Q: What are the two sequences?

A: The target is an aminoglycoside phosphotransferase from Paenibacillus, possibly a single domain of it: MSFGEKDAVPFEFLELVGDDVASLIWMNTAKTYYIQGKSGVNKYLKIQVAGHAESLERQAQRLLWLYNKLPVPEVIDFGVIGNYEYLLTLELPGVEASNKQFASNTEEMVSILAQGLRRIHEVSIEDCPFDYSFEQLMSTIHYKLSRGIKFDPAELHRRFGEDNVEKLLLEVNNYARELKEDLVFTHGDYSLPNIIIADDSISGFIDLGNCGIADRYYDLAVAEKSIVRNFGEQWVKLFFSSYGVSEIDYAKIRFYQVVEHLVWA

The starting design is a 78-residue minibinder: ERDPFERRQELEAFAKEVKEQYDEYKAENPDADQEELREFLKGLFDELLEETDFERTTALAYLFMKLDPVDPSFLARQ

Here is the predicted structure of the unmutated complex.
């Protein structure tokens, strides 16, 4: 079925879009429009109902902070119109790294992606306002539990082989007693769709709404899963060695995969 | 020389001061529309920031973490 006519830009945003062509390209909590300007300048417009905890303003904050630190989409505008909040950003040139065109050049791509993650992890955290250290992650999880948030047992079983969230929390807390955090600036969702490639190099990083200070394995755990999904398990060792880790700590990967799931589910 | 913990505390205190003065303005001006509130907040932030050595985008991020979702927003200038 087509999603044509009812997916037009809301009339509150017609002045913002002007004469540009707007196409709905993605829809979940927010609607994402691709905006093709007459001058050849293309943009993304996100719109959602105002008042969500994961606001578009908070996404804009991260992009603004990252300006001149990393290649990220330039924020053109954000705000509230009527009952909607919005975020307008410039298009990054290139194609996301999970595109099949890169499958024939996997060794080079894996090296490029590993070096990209190192670049992110080298951003100074001295005054970074976004804290996802383990203590903060656990505070978020406990807050969700205190609010009655439930975790899907079937999904927990599928991902971790355990359907009881209390047992997973015990596993996490037991591991954490000897946790030595290696804190860096993390992407928060370093998966291949969020990395834009142009001319055999990284053009930029997208979907940075969850970036902040965390153990480097928070990102490495997400990246490991994405490398396996897009290129295969045999490329994980090259990714980690190119990143600068010769011995992969799979217990720490599982630990952060469980923590990440509980924070975001 | 500076303790990183102290630097973050200074940024938190700055953001709190801006938020507190903004909230006082809102309470004293119940008829102010969103544009008036936006202009006041921007002017207040810029004025107080000038007395610091904080990077503008860093200080702005700390401020936005203190604001309510419906508070006005403004872009950092490059």
């Amino acid at each position: 079925m087509s999603f044509g006519e009812k997916d037009a830009v809301p009339f509150e945003f017609l002045e913002l879009v002007g004469d540009d062509v707007a196409s709905l390209i993605w829809m979940n909590t927010a609607k994402t429009y691709y905006i093709q300007g007459k001058s050849g300048v293309n943009k993304y417009l996100k719109i959602q109902v105002a008042g969500h905890a994961e606001s578009l303003e908070r996404q804009a904050q991260r992009l603004l902070w990252l300006y001149n630190k990393l290649p990220v989409p330039e924020v053109i505008d954000f705000g509230v119109i009527g009952n909607y909040e919005y975020l307008l950003t410039l298009e990054l040139p290139g194609v996301e790294a999970s595109n099949k065109q890169f499958a024939s050049n996997t060794e080079e791509m894996v090296s490029i992606l590993a070096q990209g993650l190192r670049r992110i992890h080298e951003v100074s955290i001295e005054d970074c306002p976004f804290d996802y250290s383990f203590e903060q992650l656990m505070s978020t999880i406990h807050y969700k539990l205190s609010r009655g948030i439930k975790f899907d047992p079937a999904e927990l079983h599928r991902r971790f082989g355990e359907d009881n969230v209390e047992k997973l929390l015990l596993e996490v807390n037991n591991y954490a007693r000897e946790l030595k955090e290696d804190l860096v600036f993390t992407h928060g969702d370093y998966s291949l769709p969020n990395i834009i490639i142009a001319d055999d190099s990284i053009s930029g990083f997208i979907d940075l709404g969850n970036c902040g200070i965390a153990d480097r394995y928070y990102d490495l755990a997400v990246a490991e899963k994405s490398i396996v999904r897009n290129f295969g398990e045999q490329w994980v060792k090259l990714f980690f060695s190119s990143y600068g880790v010769s011995e992969i700590d799979y217990a720490k990967i599982r630990f952060y995969q469980v923590v990440e799931h509980l924070v975001w589910a | 020389e500076r303790d990183p913990f102290e630097r973050r505390q200074e940024l938190e205190a700055f953001a709190k001061e801006v938020k507190e003065q903004y909230d006082e303005y809102k309470a004293e001006n119940p008829d102010a529309d969103q544009e008036e509130l936006r202009e006041f907040l921007k002017g207040l932030f810029d004025e107080l920031l000038e007395e610091t050595d904080f990077e503008r985008t860093t200080a702005l991020a700390y401020l936005f973490m203190k604001l309510d979702p419906v508070d006005p927003s403004f872009l950092a200038r490059q």

All structures and effects on binding described here are computed by a prediction model, not measured in a laboratory.

Q: What does the site look like?

A: The target offers a helical face bearing Glu57, Gln61, Leu64 and Trp65, a strand with Asp77 and Phe78, and loops holding Tyr67, Lys69 and the stretch from Ile125 to Pro129. The binder's third helix lies across this surface: Thr58 hydrogen-bonds to the target's Trp65, Tyr62 to the backbone of its Asp127, and Phe64 rests against its Gln61 and Phe78. Each step is compared with the reference, the best design so far, which at first is the starting one.

Q: What happens with phenylalanine in place of the binder's Leu75?

A: Predicted binding is essentially unchanged. The leucine, in the fourth helix, has no steady target contact here, and the larger ring only grazes the target's Phe78, apparently burying too little to matter. The starting design remains the reference.

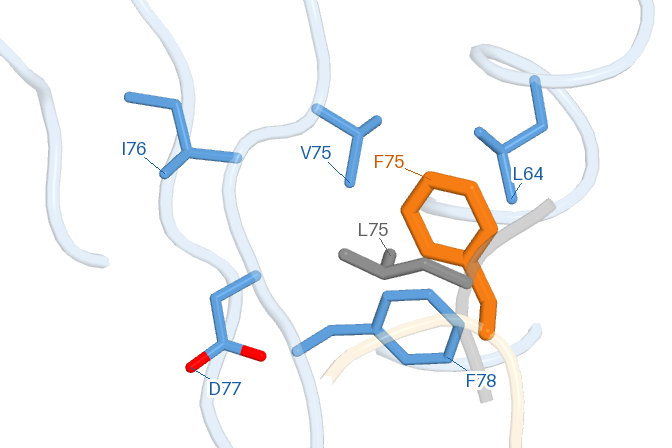
Phenylalanine in place of binder Leu75, near target Leu64 and Val75 to Phe78, with the old side chain gray, the new one orange and the target's residues blue. Each close-up shows one of several predicted models, with close polar atoms joined by dashes; the text goes by what most predictions agree on, which may be fewer bonds.

Q: And asparagine in place of the binder's Thr57?

A: This is a better predicted binder, and it becomes the reference. In the third helix, threonine only brushes the target's Leu64, Trp65 and Lys69, whereas asparagine settles against its Tyr67. The binder also gains hydrogen bonds from Thr58 to target Lys69 and from Ser73 to target Asp77, and its Met65 meets target Gln61. An amide with longer reach and no beta branch may let the helix sit more snugly.

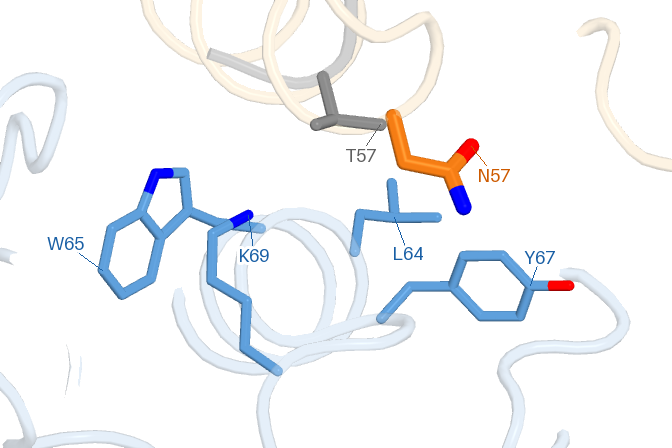
Asparagine in place of binder Thr57, with target Leu64, Trp65, Tyr67 and Lys69.

Q: What about isoleucine in place of the binder's Arg7?

A: It comes out behind in the prediction and is dropped. Both side chains lie against the target's Glu126 and Asp127 from the first helix, but the binder shifts and loses the new hydrogen bonds of Thr58 and Ser73. A positive charge probably suits this acidic loop better than a hydrocarbon does, even without a salt bridge.

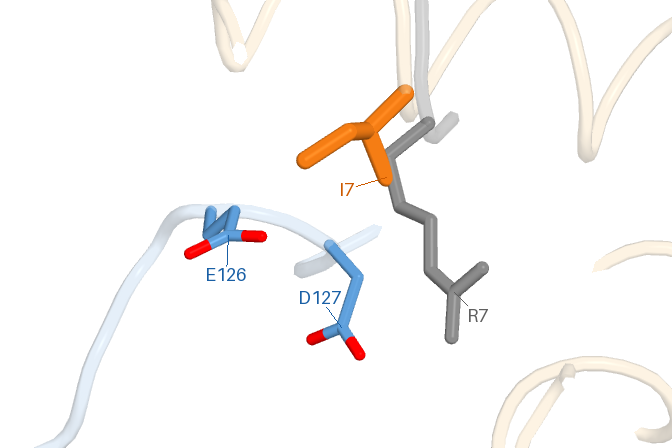
Isoleucine in place of binder Arg7, with target Glu126 and Asp127.

Q: How does methionine in place of the binder's Phe64 fare?

A: Predicted binding stays about level, so the reference stands. Phenylalanine contacts the target's Leu64 and Phe78 and makes a backbone hydrogen bond to its Gln61. Methionine keeps Phe78 and leans toward Glu57 and Gln61, while the binder's Ala61 takes over the hydrogen bond. A flexible nonpolar chain seems an adequate stand-in for the ring.

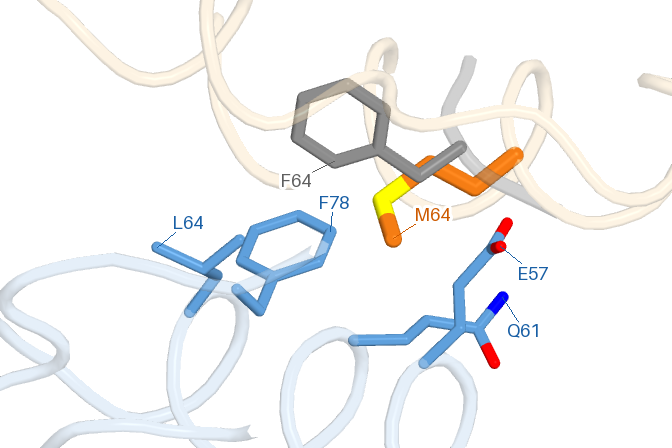
Methionine in place of binder Phe64, with target Glu57, Gln61, Leu64 and Phe78.

Q: Suppose the binder has phenylalanine in place of Arg8 and glycine in place of Ala61?

A: The pair is predicted to bind far worse, with no reliable placement on the target, and is discarded. In the reference, Arg8 hydrogen-bonds to the backbone of target Ile125 and Glu126, which a phenyl ring cannot do. Ala61 sits against target Trp65; glycine removes that methyl group and tends to loosen a helix. Either substitution, or both, could be responsible.

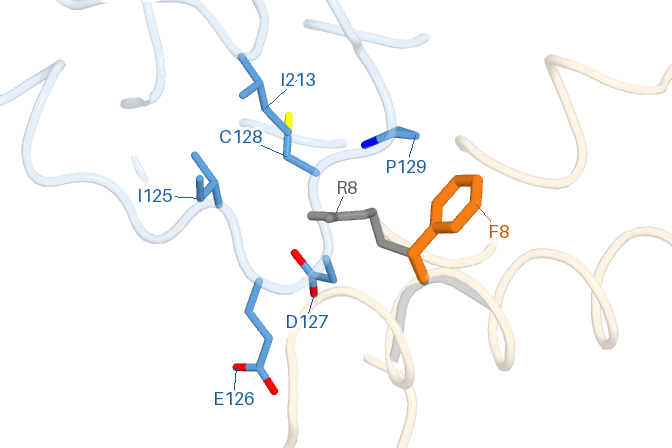
Phenylalanine in place of binder Arg8, laid onto the earlier design's pose, with target Ile125 to Pro129 and Ile213.

Q: What does serine in place of the binder's Asp33 do?

A: It makes no real difference to predicted binding and is not kept. This loop position has no steady target contact with either side chain. A few contacts rearrange elsewhere, to no net effect.

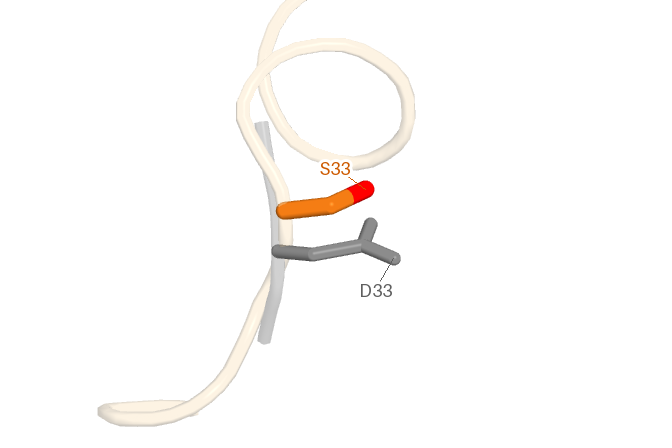
Serine in place of binder Asp33, with no target residue close enough to be drawn.

Q: And valine in place of the binder's Arg2, with glutamate in place of its Leu75?

A: Predicted binding is reduced, and neither is carried forward. Position 2 only skims the target's Glu126, before and after. In this reference, Leu75 lies against the target's Leu64, Val75 and Phe78, and glutamate retains just Leu64. A carboxylate plausibly fits that greasy patch badly, though losing a positive charge near Glu126 may also count.

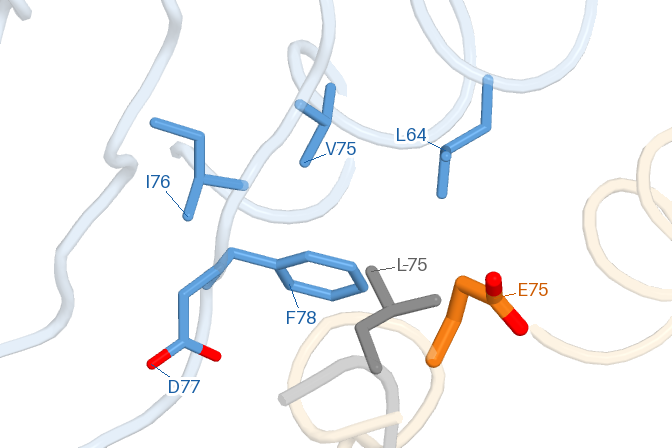
Glutamate in place of binder Leu75, with target Leu64 and Val75 to Phe78.

Q: What follows from glutamate in place of the binder's Tyr62?

A: The design is a much poorer predicted binder, with no trustworthy bound arrangement, so tyrosine stays. Its ring rests on the target's Pro129, and it hydrogen-bonds to the backbone of Asp127. Glutamate gives up the ring and the hydroxyl donor and brings negative charge to an acidic loop, which likely explains the loss.

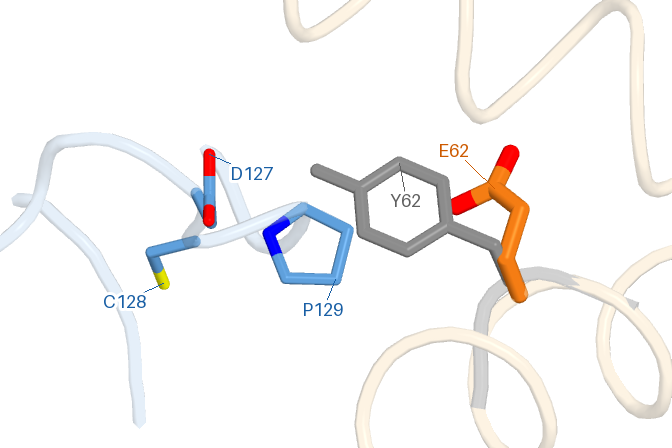
Glutamate in place of binder Tyr62, with target Asp127, Cys128 and Pro129.

Q: How about histidine in place of the binder's Phe64?

A: It is predicted to bind worse and is set aside. Histidine touches the target's Gln61 and Phe78 but lacks phenylalanine's contact with Leu64 and backbone bond to Gln61. The binder moves, and Thr58 and Ser73 lose their hydrogen bonds to target Lys69 and Asp77. Since methionine is tolerated, the ring's polarity is a plausible cause.

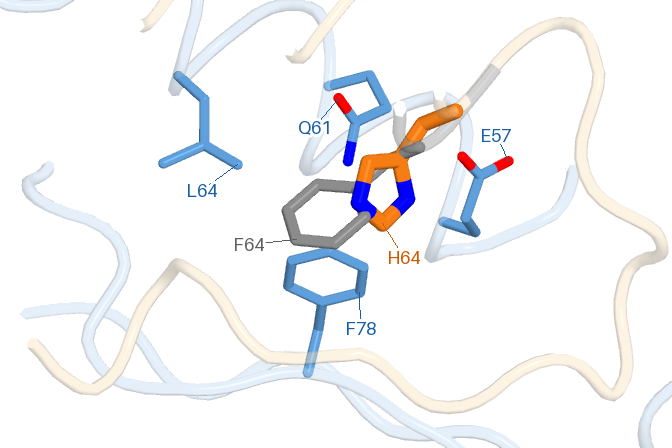
Histidine in place of binder Phe64, with target Glu57, Gln61, Leu64 and Phe78.

Q: What if the binder takes arginine in place of Lys26 and valine in place of Phe64?

A: The prediction puts it roughly even with the reference, which stays. Position 26, in the first helix, makes no steady target contact either way. Valine, like methionine, touches the target's Glu57, Gln61 and Phe78, and the binder's Leu60 now reaches target Leu64, perhaps making up for the missing ring.

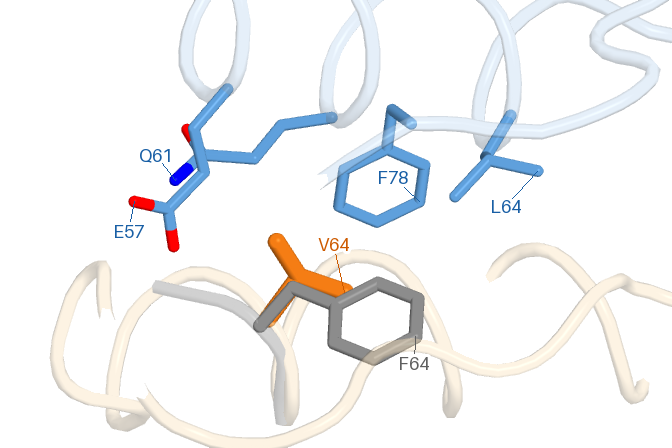
Valine in place of binder Phe64, with target Glu57, Gln61, Leu64 and Phe78.

Q: And valine in place of the binder's Asn57?

A: It falls far behind in the prediction and is not adopted. Asparagine rests on the target's Tyr67, but with valine no dependable complex emerges. Valine is shaped much like the original threonine, which does dock, so the position probably needs a polar group.

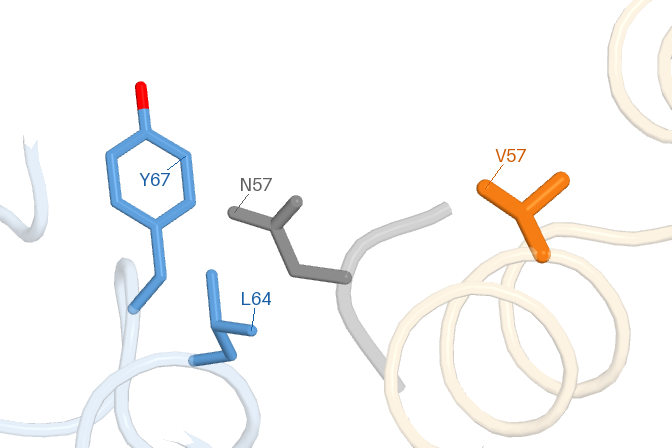
Valine in place of binder Asn57, laid onto the earlier design's pose, with target Leu64 and Tyr67.

Q: What comes of aspartate in place of the binder's Met65 and valine in place of its Pro72?

A: Predicted binding is greatly improved, and both enter the reference. Methionine, in the loop after the third helix, touches the target's Gln61, Pro129 and Phe130, while aspartate has no steady partner. In the fourth helix, proline makes no steady contact and valine just grazes target Phe78. These contacts do not explain the gain, and neither substitution can be credited alone. The pair may let the binder settle differently: Asn57 now hydrogen-bonds to the backbone of target Leu64, Ala61 replaces Phe64 in the backbone bond to target Gln61, and Phe64 extends to target Glu57.

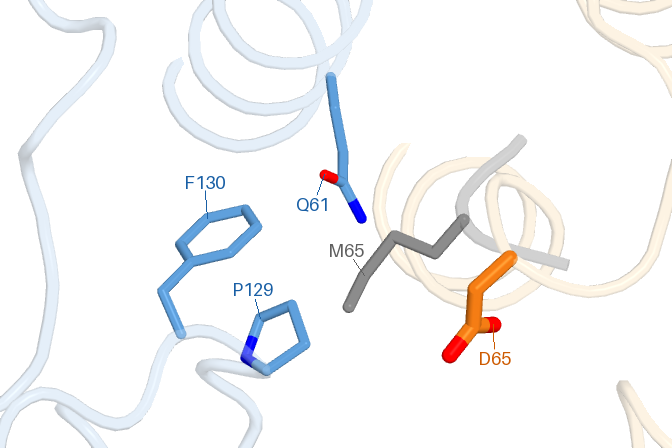
Aspartate in place of binder Met65, with target Gln61, Pro129 and Phe130.

Q: What about glutamine in place of the binder's Phe54, with valine in place of its Phe64?

A: This is a poorer predicted binder, so the reference holds. Position 54, in a loop, has no steady target contact in either form. Phe64 now spans the target's Glu57, Ala60, Gln61, Leu64 and Phe78, whereas valine reaches only Glu57 and Gln61, and the binder's Asn57 loses its bond to target Leu64. Valine, tolerated earlier, may be too small for this arrangement, though an indirect effect of the glutamine cannot be excluded.

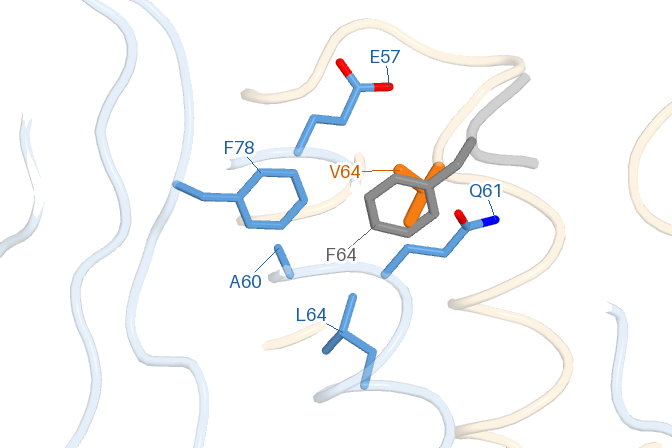
Valine in place of binder Phe64, with target Glu57, Ala60, Gln61, Leu64 and Phe78.

Q: And lysine in place of the binder's Ala61, with threonine in place of its Ser73?

A: Predicted binding is sharply reduced, no convincing pose remains, and both are dropped. Ala61 lies against the target's Trp65 with its backbone bonded to Gln61, probably leaving little room for lysine. Ser73 hydrogen-bonds to the target's Asp77 and the backbone of Phe78; threonine keeps the hydroxyl, but its methyl might disturb that geometry. The two effects cannot be separated.

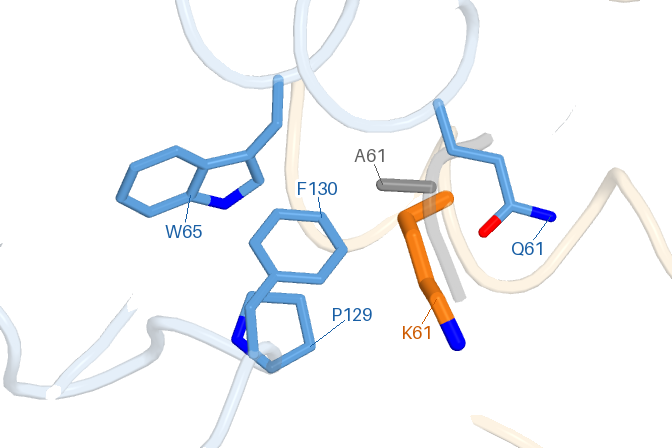
Lysine in place of binder Ala61, with target Gln61, Trp65, Pro129 and Phe130.

Q: How does tryptophan in place of the binder's Phe64 do?

A: It is predicted to bind much worse and is not kept. Despite its size, tryptophan touches the target's Glu57, Gln61 and Phe78 while losing Ala60 and Leu64. The binder's Ala61 leaves target Trp65, and Ser73 loses its hydrogen bonds. New contacts, including a salt bridge from binder Arg2 to target Glu126, do not compensate. The bulky indole seems to pry its neighbors away.

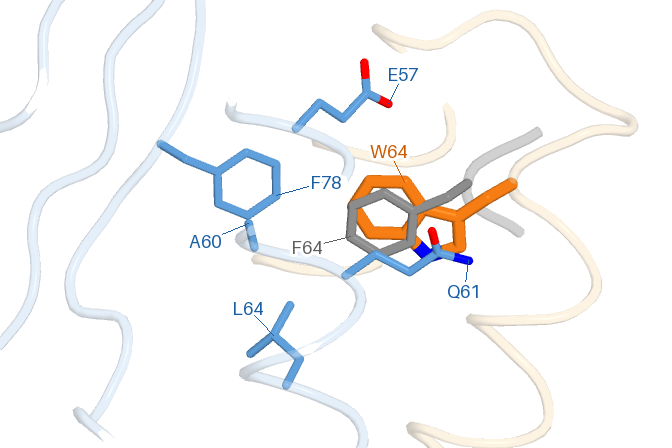
Tryptophan in place of binder Phe64, with target Glu57, Ala60, Gln61, Leu64 and Phe78.

Q: Which design is best overall?

A: The one with asparagine in place of Thr57, aspartate in place of Met65 and valine in place of Pro72. It is a far better predicted binder than the start, and its interface is modelled with confidence: ERDPFERRQELEAFAKEVKEQYDEYKAENPDADQEELREFLKGLFDELLEETDFERNTALAYLFDKLDPVDVSFLARQ

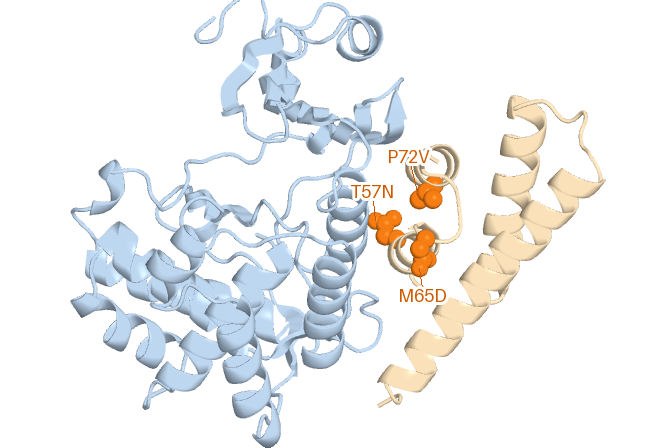
The whole final complex, with the target pale blue, the binder pale orange and the side chains that differ from the start as orange spheres.

Q: What does this target want from a binder?

A: Against the target's helical face, the predictions favor polar asparagine at binder position 57, bonded to the backbone of target Leu64, and a nonpolar side chain of moderate bulk at 64, with phenylalanine the safest choice. Thr58 and the small Ala61 cover target Trp65. At the acidic loop around target Glu126 and Asp127, they favor positive charge and hydrogen-bond donors, supplied by the binder's Arg7, Arg8 and Tyr62. Along the target's strand, binder Ser73 bonds to Asp77 and Phe78, and binder Arg77 forms a salt bridge with Asp77. Asp65 and Val72 are favored as a pair, although they hardly touch the target.

The predictions weigh against isoleucine at binder position 7, valine at 57, glutamate at 62, and histidine or tryptophan at 64. Changing Arg8, Ala61 or Ser73, or putting a charge at 75, also looks risky, though that evidence comes only from paired substitutions.